Biochemist: The target is archaeal large ribosomal subunit protein uL22, with the sequence: MPHWGYSFIEQNYDSERLAKSSSRDIRIKPKPSREICTVIKGMKVEQAKLFLEKVIRLEQSVPFRRYKKKGAHRKDLKQFKWYSGKFPQKAAARIYEIVSSVESNAEYKGLDIDLCRIIHAATHRGRIIKRYIERAHGRSTAKFKHLSHVEIVIYEFPS

The starting minibinder is: DILYRLHIALILTEVMIEEVKKKIKKASEESSEEAEKAIKILKEILEKLEYIEEKLKEIIRKLQ

Predicted structure:
Amino acid sequence: MPHWGYSFIEQNYDSERLAKSSSRDIRIKPKPSREICTVIKGMKVEQAKLFLEKVIRLEQSVPFRRYKKKGAHRKDLKQFKWYSGKFPQKAAARIYEIVSSVESNAEYKGLDIDLCRIIHAATHRGRIIKRYIERAHGRSTAKFKHLSHVEIVIYEFPS
Amino acid sequence: DILYRLHIALILTEVMIEEVKKKIKKASEESSEEAEKAIKILKEILEKLEYIEEKLKEIIRKLQ
């Protein structure tokens, strides 16, 4: 069931071979979610699940492109940290649930999951939970929480 | 950002290697001529993926 109108242009694909899943207002930060989406786009479902499991287990980092420009660290570490690698476990776990959901949707439609690839993976900003932390002398500091909308579409490619 | 894209390609290659290794393990649990043929093909694919992984690491190292 689409929410927020998928940014994916469906008319270029056979609708009988598509499966979709999305979640809105997930309590994960948009930036880590976008970075994960960039990595899994194009993967087979099994490959994406394997990658996400490795991130959750702290065995595979996710490259963060924009983060390295603001708080990037110089590195002389393992290769997967050359690009400001991080382990966004919460985002990976939530995206794993969405990938599993789209997999189930595809199986229900009778699609061959082994032929399915992620053709669309996107994160949009959801609601902002506005919170303020009281400080001295009546001052307060904003501490906003950004929620995310995540959408994933897979397509069964003919063999 | 070519270096960023190369890191993503390396991640995918390593995921594919692990995927192929799992398929080889699953096929080894069967005793059939078809499973034996599948294992042979999968091992050829694995060898090519490991070569690609090695070359990607080499290219990334040179660009740092």
């Amino acid at each position: 069931m689409p929410h927020w109108g998928y940014s994916f242009i469906e008319q270029n694909y056979d609708s009988e071979r598509l499966a979709k899943s999305s979640s809105r207002d997930i309590r994960i930060k948009p930036k880590p979610s976008r970075e994960i989406c960039t990595v899994i786009k194009g993967m087979k479902v099994e490959q994406a699940k394997l990658f996400l499991e490795k991130v959750i287990r702290l065995e595979q980092s996710v490259p963060f492109r924009r983060y390295k420009k603001k708080g990037a660290h110089r590195k002389d570490l393992k290769q997967f940290k050359w690009y400001s690698g991080k382990f966004p476990q919460k985002a990976a776990a939530r995206i794993y649930e969405i990938v599993s959901s789209v997999e189930s949707n595809a199986e229900y439609k009778g699609l061959d999951i082994d032929l399915c690839r992620i053709i669309h993976a996107a994160t949009h900003r959801g609601r902002i939970i506005k919170r303020y932390i009281e400080r001295a002398h009546g001052r307060s500091t904003a501490k906003f929480k950004h929620l995310s909308h995540v959408e994933i579409v897979i397509y069964e490619f003919p063999s | 950002d070519i270096l960023y894209r190369l890191h993503i390609a390396l991640i995918l290659t390593e995921v594919m290697i692990e995927e192929v290794k799992k398929k080889i393990k699953k096929a080894s649990e069967e005793s059939s001529e078809e499973a034996e043929k599948a294992i042979k093909i999968l091992k050829e694919i694995l060898e090519k993926l490991e070569y690609i992984e090695e070359k990607l690491k080499e290219i990334i190292r040179k660009l740092q």

Structural biologist: All the structures and effects on binding here are predictions, presumably reasonable ones, rather than measurements.

Biochemist: What does the first step, Val15→Ile/Met16→Glu in the binder's first helix, do?

Structural biologist: It gives a far poorer predicted binder. Val15 sits against the target's Gln47, Leu50 and Phe51, while Met16 only grazes Gln47. The variant cannot be placed reliably, and this step does not separate the two mutations. The starting design remains our template.

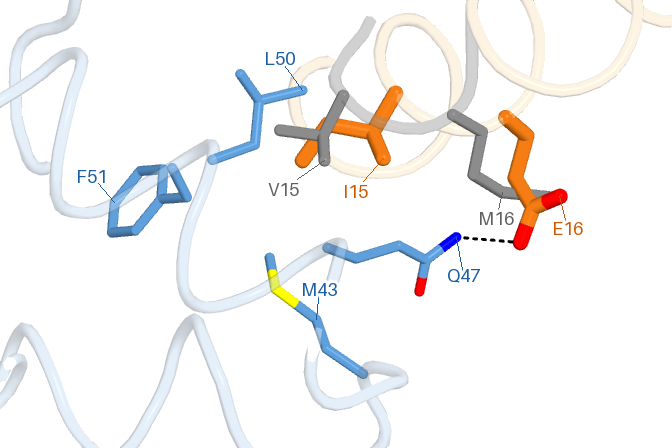
Val15→Ile/Met16→Glu near target Met43, Gln47, Leu50 and Phe51, with old side chains gray, new ones orange and target residues blue. Only one of the repeated predictions is pictured each time, with dashes for its possible hydrogen bonds; the text follows the consensus of the predictions, so the two can differ.

Biochemist: What about Val15→Glu alone?

Structural biologist: The modelled interaction gets much weaker, with no dependable binding arrangement. Pressing a carboxylate against the target's nonpolar Leu50 and Phe51 probably strips it of water without compensation. Valine stays.

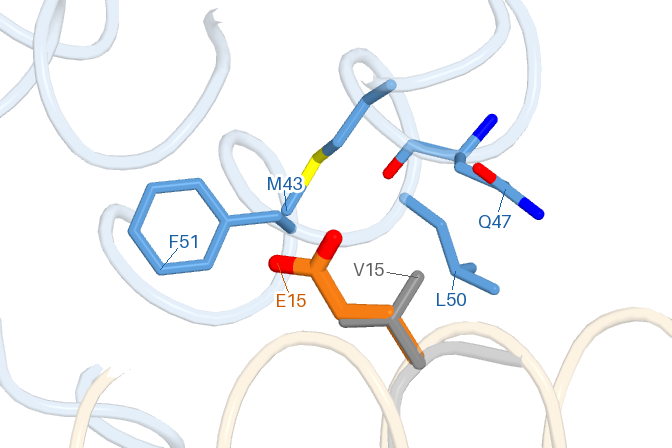
Val15→Glu, overlaid on the template's pose, near target Gln47, Leu50 and Phe51.

Biochemist: And Tyr4→Leu/Glu18→Gln, in the same helix?

Structural biologist: That is a far poorer predicted binder, with uncertain placement, so neither mutation is kept. Tyr4 hydrogen-bonds to target Glu35 and rests against Thr38, Pro63 and Arg65. Glu18 touches target Leu50 and forms a salt bridge with Lys54. Leucine lacks the ring and hydroxyl, and glutamine lacks the charge, so either loss could matter.

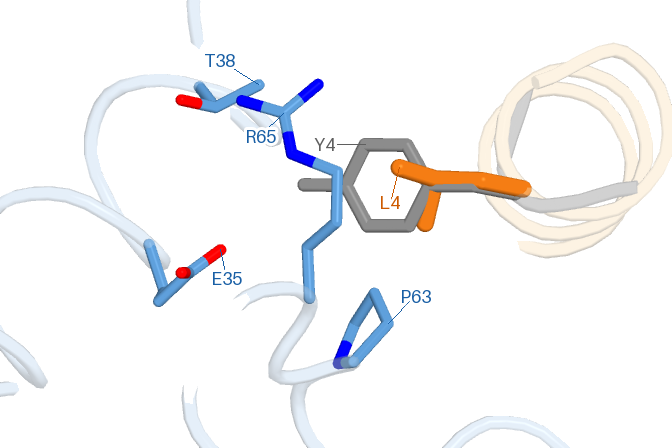
Tyr4→Leu, overlaid on the template's pose, near target Glu35, Thr38, Pro63 and Arg65.

Biochemist: How does Arg5→Asp/Glu18→Met fare?

Structural biologist: The modelled interaction becomes far weaker, leaving no trustworthy pose, and the template stands. Methionine cannot keep Glu18's salt bridge to target Lys54. Arg5 only brushes target Thr38, but reversing its charge could alter the local electrostatics, so the cause is unresolved.

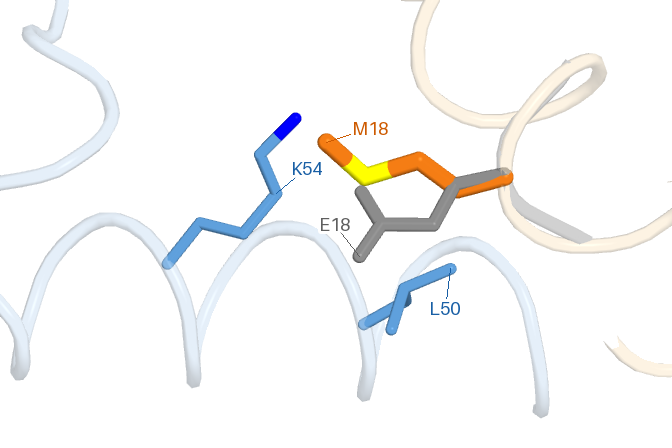
Glu18→Met, overlaid on the template's pose, beside target Leu50 and Lys54.

Biochemist: What happens with Leu10→Trp?

Structural biologist: It makes a poorer predicted binder. Leu10, in the first helix, has no consistent target contact, whereas tryptophan reaches target Tyr83. That added contact does not explain the decline; perhaps the bulky ring disturbs the binder's own packing. We keep leucine.

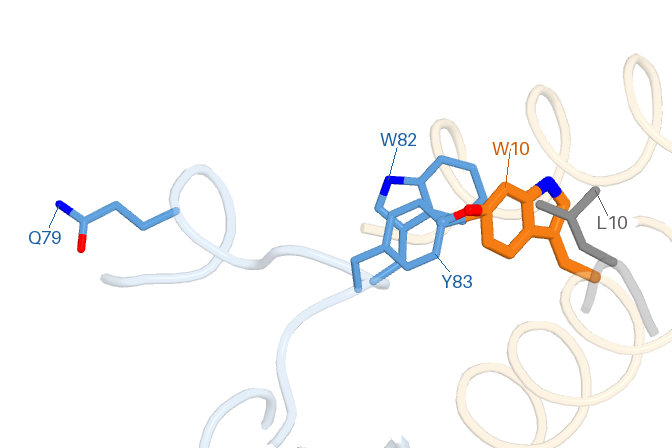
Leu10→Trp near target Gln79, Trp82 and Tyr83.

Biochemist: And Val15→Ile/Glu19→Leu?

Structural biologist: This is a better predicted binder and becomes the template. Ile15 keeps valine's contacts and also reaches target Lys54. Glu19 has a salt bridge to target Lys44 and a hydrogen bond to Gln47, but lies near the negative Glu46. Leucine trades these for packing against target Glu46, Gln47 and Leu50. The binder's Lys23 also no longer sits near the target's like-charged Lys44. More nonpolar packing and less repulsion plausibly help, though neither mutation can take sole credit.

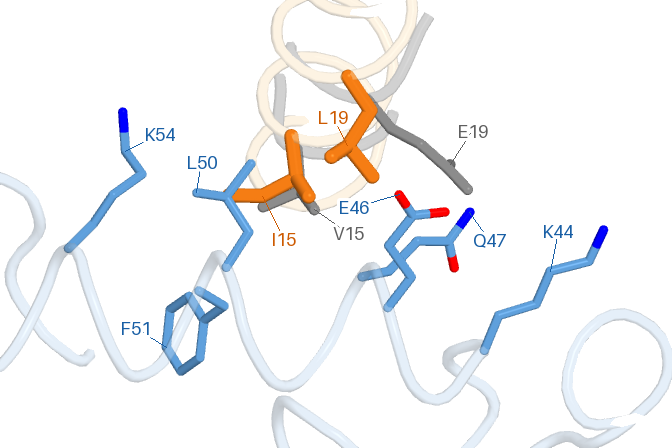
Val15→Ile/Glu19→Leu among target Lys44, Glu46, Gln47, Leu50, Phe51 and Lys54.

Biochemist: From there, what does Leu19→His do?

Structural biologist: The modelled interaction gets much weaker, and the binder has no well-defined position. The polar, rigid imidazole probably cannot reproduce leucine's fit against target Glu46, Gln47 and Leu50. Leu19 stays.

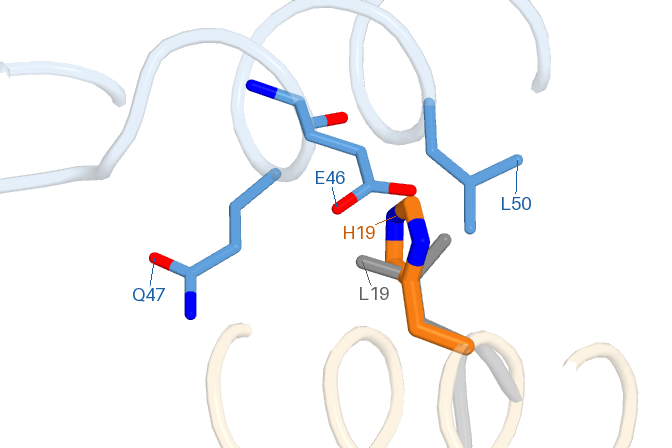
Leu19→His, overlaid on the template's pose, beside target Glu46, Gln47 and Leu50.

Biochemist: How about Leu12→Tyr/Ile60→Leu?

Structural biologist: The pair yields a far poorer predicted binder, without a reliable pose, and is dropped. Leu12 lies against target Met43, where tyrosine may be too large. Ile60, in the binder's second helix, makes no regular target contact, but changing it could affect the fold.

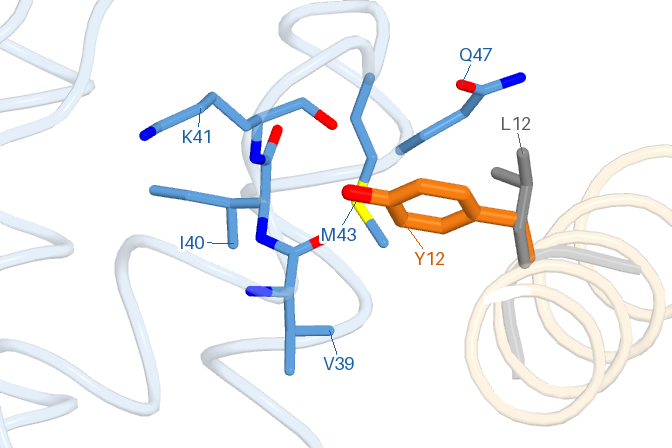
Leu12→Tyr, overlaid on the template's pose, near target Val39, Met43 and Gln47.

Biochemist: What does Arg5→Thr do by itself?

Structural biologist: It leaves the modelled interaction far weaker and the placement uncertain. Arg5's marginal contact with target Thr38 hardly accounts for that. Threonine, like the earlier aspartate, removes a positive charge and suits a helix less well, and either might contribute. Arginine is retained.

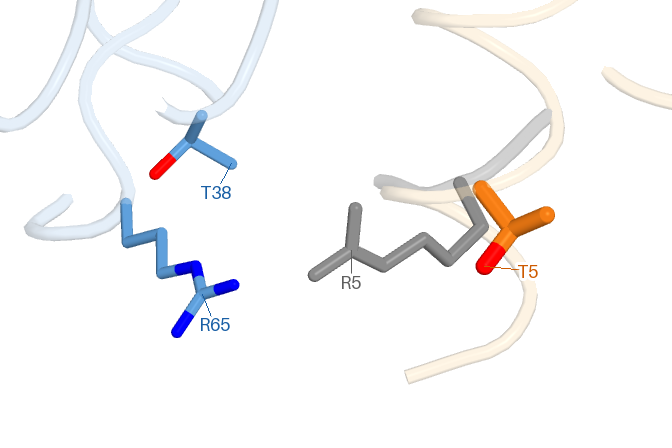
Arg5→Thr, overlaid on the template's pose, near target Thr38 and Arg65.

Biochemist: And Met16→Glu on its own?

Structural biologist: The modelled interaction gets stronger, so Glu16 joins the template. Where methionine only skims target Gln47, glutamate hydrogen-bonds to it, which probably outweighs Ile15 losing touch with target Lys54. Ile15 and Glu16 are the same pair that fares so badly in the first step. The only difference is Leu19 in place of Glu19, so context matters: perhaps glutamates at both 16 and 19 put too much negative charge near target Glu46.

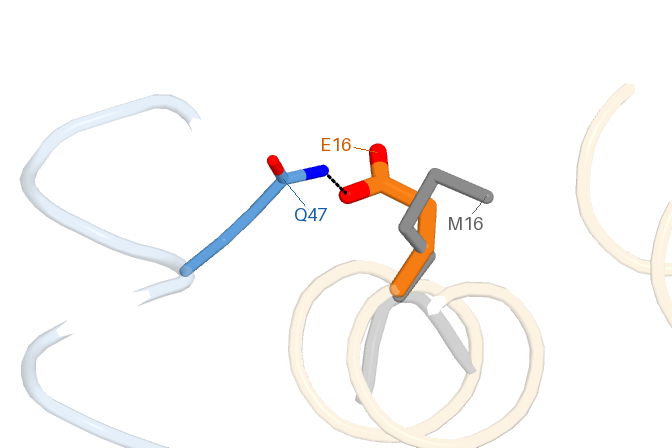
Met16→Glu beside target Gln47.

Biochemist: What comes of Asp1→Glu/Leu12→Met?

Structural biologist: A poorer predicted binder, which is set aside. Asp1, at the binder's N-terminus, forms a salt bridge with target Arg65 that the longer glutamate loses, while Met12 still meets target Met43. The binder's Arg5 now lies near the like-charged Arg65, and its Gln64 leaves target Phe80. The altered charge pairing is a plausible cause, but methionine may contribute.

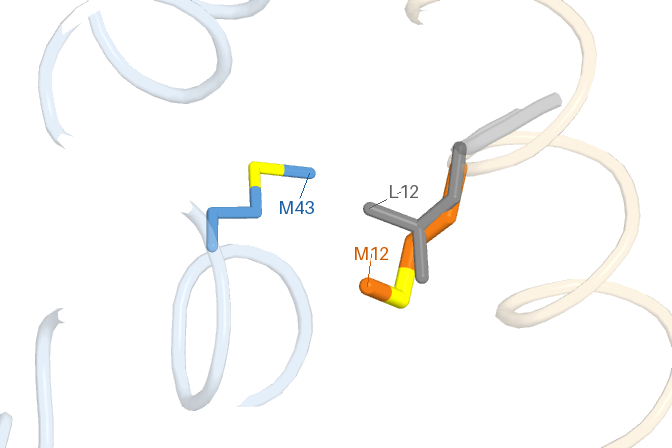
Leu12→Met beside target Met43.

Biochemist: What about Lys48→Arg, in the second helix?

Structural biologist: The modelled interaction is essentially unchanged. Both side chains are positive and neither consistently meets the target. The contact between binder Gln64 and target Phe80 disappears at no evident cost. The template keeps lysine.

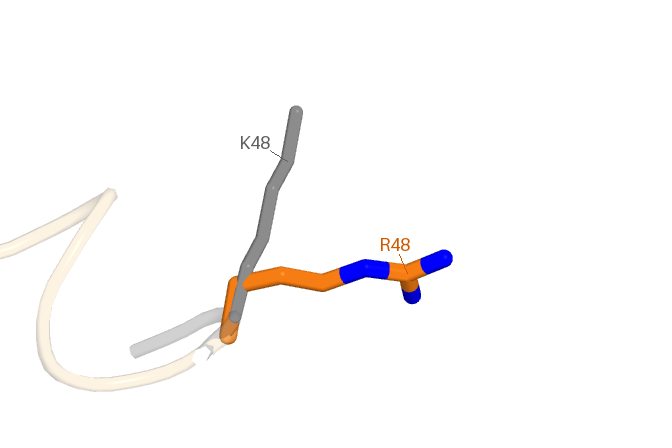
Lys48→Arg, with no target residue close enough to be drawn.

Biochemist: And Lys22→Met, in the first helix?

Structural biologist: It is about as good a predicted binder, so the template stays. Lysine just grazes target Leu50, and methionine finds no lasting partner, suggesting a peripheral position. Binder Ile15 regains target Lys54, while Gln64 loses target Phe80.

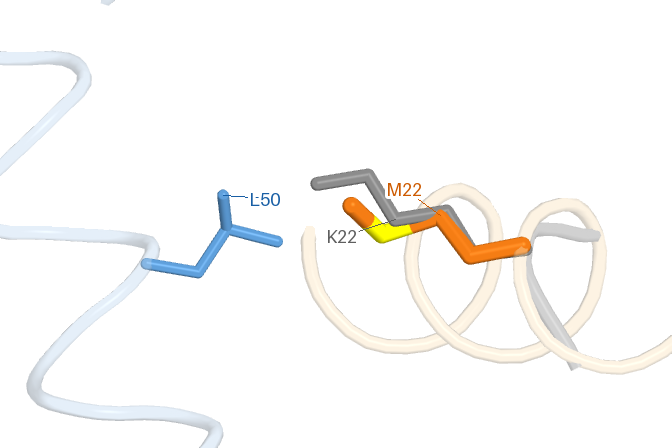
Lys22→Met near target Leu50.

Biochemist: How does Tyr4→Leu/Glu16→Arg turn out?

Structural biologist: The modelled interaction is much weaker, with no credible pose, and neither mutation is carried forward. Leucine cannot make Tyr4's hydrogen bond to target Glu35, and arginine reverses the charge beside target Gln47. Both variants carrying Leu4 fare very badly, which points toward the tyrosine without isolating it.

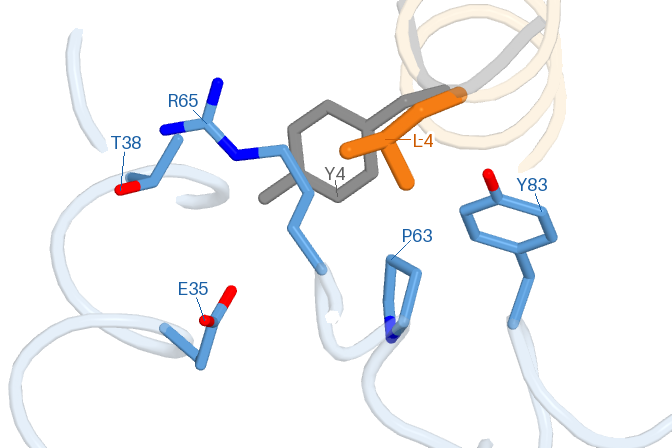
Tyr4→Leu, overlaid on the template's pose, near target Glu35, Thr38, Pro63, Arg65 and Tyr83.

Biochemist: What does Ile11→Thr do?

Structural biologist: It produces a poorer predicted binder. Ile11, in the first helix, spans target Phe51, Gln60 and Pro63, whereas the smaller, more polar threonine keeps only Phe51. Binder Tyr4 and Ile8 pick up target Phe64 and Pro63, respectively, but binder Lys23 loses a salt bridge to target Glu46. The new contacts apparently cannot replace isoleucine's nonpolar bulk, so Ile11 remains.

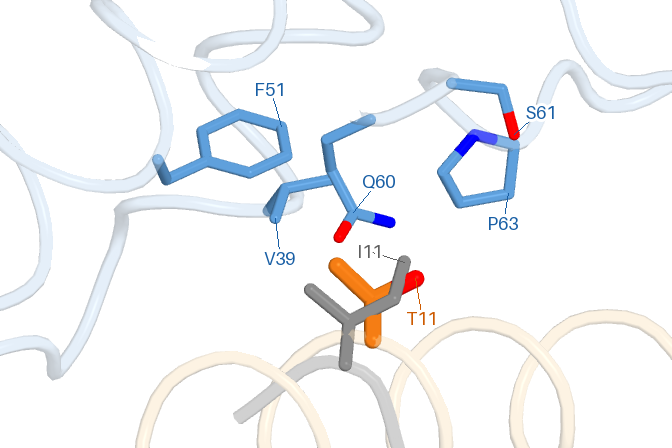
Ile11→Thr near target Phe51, Gln60 and Pro63.

Biochemist: And Glu18→Val?

Structural biologist: The modelled interaction gets weaker, and glutamate stays. Valine still touches target Leu50 but cannot form the salt bridge with Lys54. Binder Ile15 gains contact with that lysine, while Lys23 and Gln64 lose target Glu46 and Phe80, respectively. The charge at 18 probably matters, which also fits the variants carrying glutamine or methionine there.

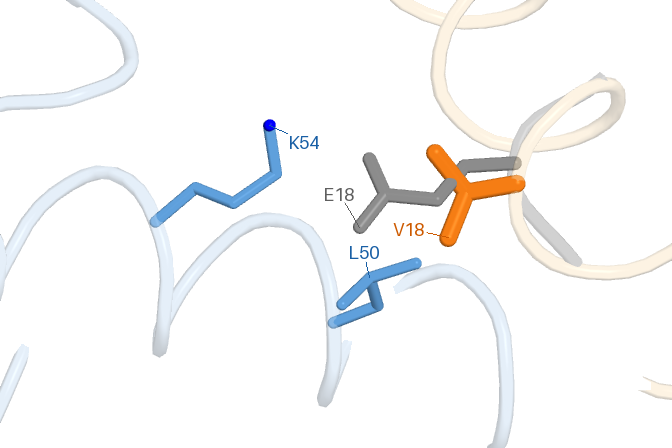
Glu18→Val beside target Leu50 and Lys54.

Biochemist: Which design comes out best overall?

Structural biologist: The template carrying Val15→Ile/Met16→Glu/Glu19→Leu, a far better predicted binder than the start: DILYRLHIALILTEIEIELVKKKIKKASEESSEEAEKAIKILKEILEKLEYIEEKLKEIIRKLQ

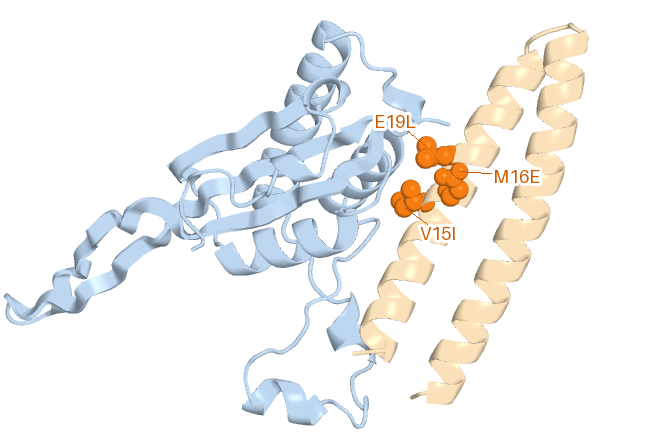
The whole final complex, with the target pale blue, the binder pale orange and side chains that differ from the start as orange spheres.

Biochemist: So what does this target want from a binder?

Structural biologist: The predictions favor one helix presenting aliphatic side chains. Binder Ile11, Leu12, Ile15 and Leu19 cover the target surface around Met43, Leu50, Phe51 and Pro63, while binder Leu3 and His7 rest on target Tyr83.

Around that core, they favor matched polar partners. On the binder, aromatic Tyr4 and acidic Glu16 hydrogen-bond to target Glu35 and Gln47, respectively, with Glu16 helping when Leu19 is present. Binder Asp1, Glu18 and Lys23 pair with the target's oppositely charged Arg65, Lys54 and Glu46, in that order.

They disfavor polar replacements at binder positions 11, 15 and 19, removing the charge at 18, and possibly a large ring at 12. Positions 22 and 48 tolerate the mutations tried, but sparse contact does not make a position free to change: the predictions prefer arginine to threonine at 5, and leucine to tryptophan at 10.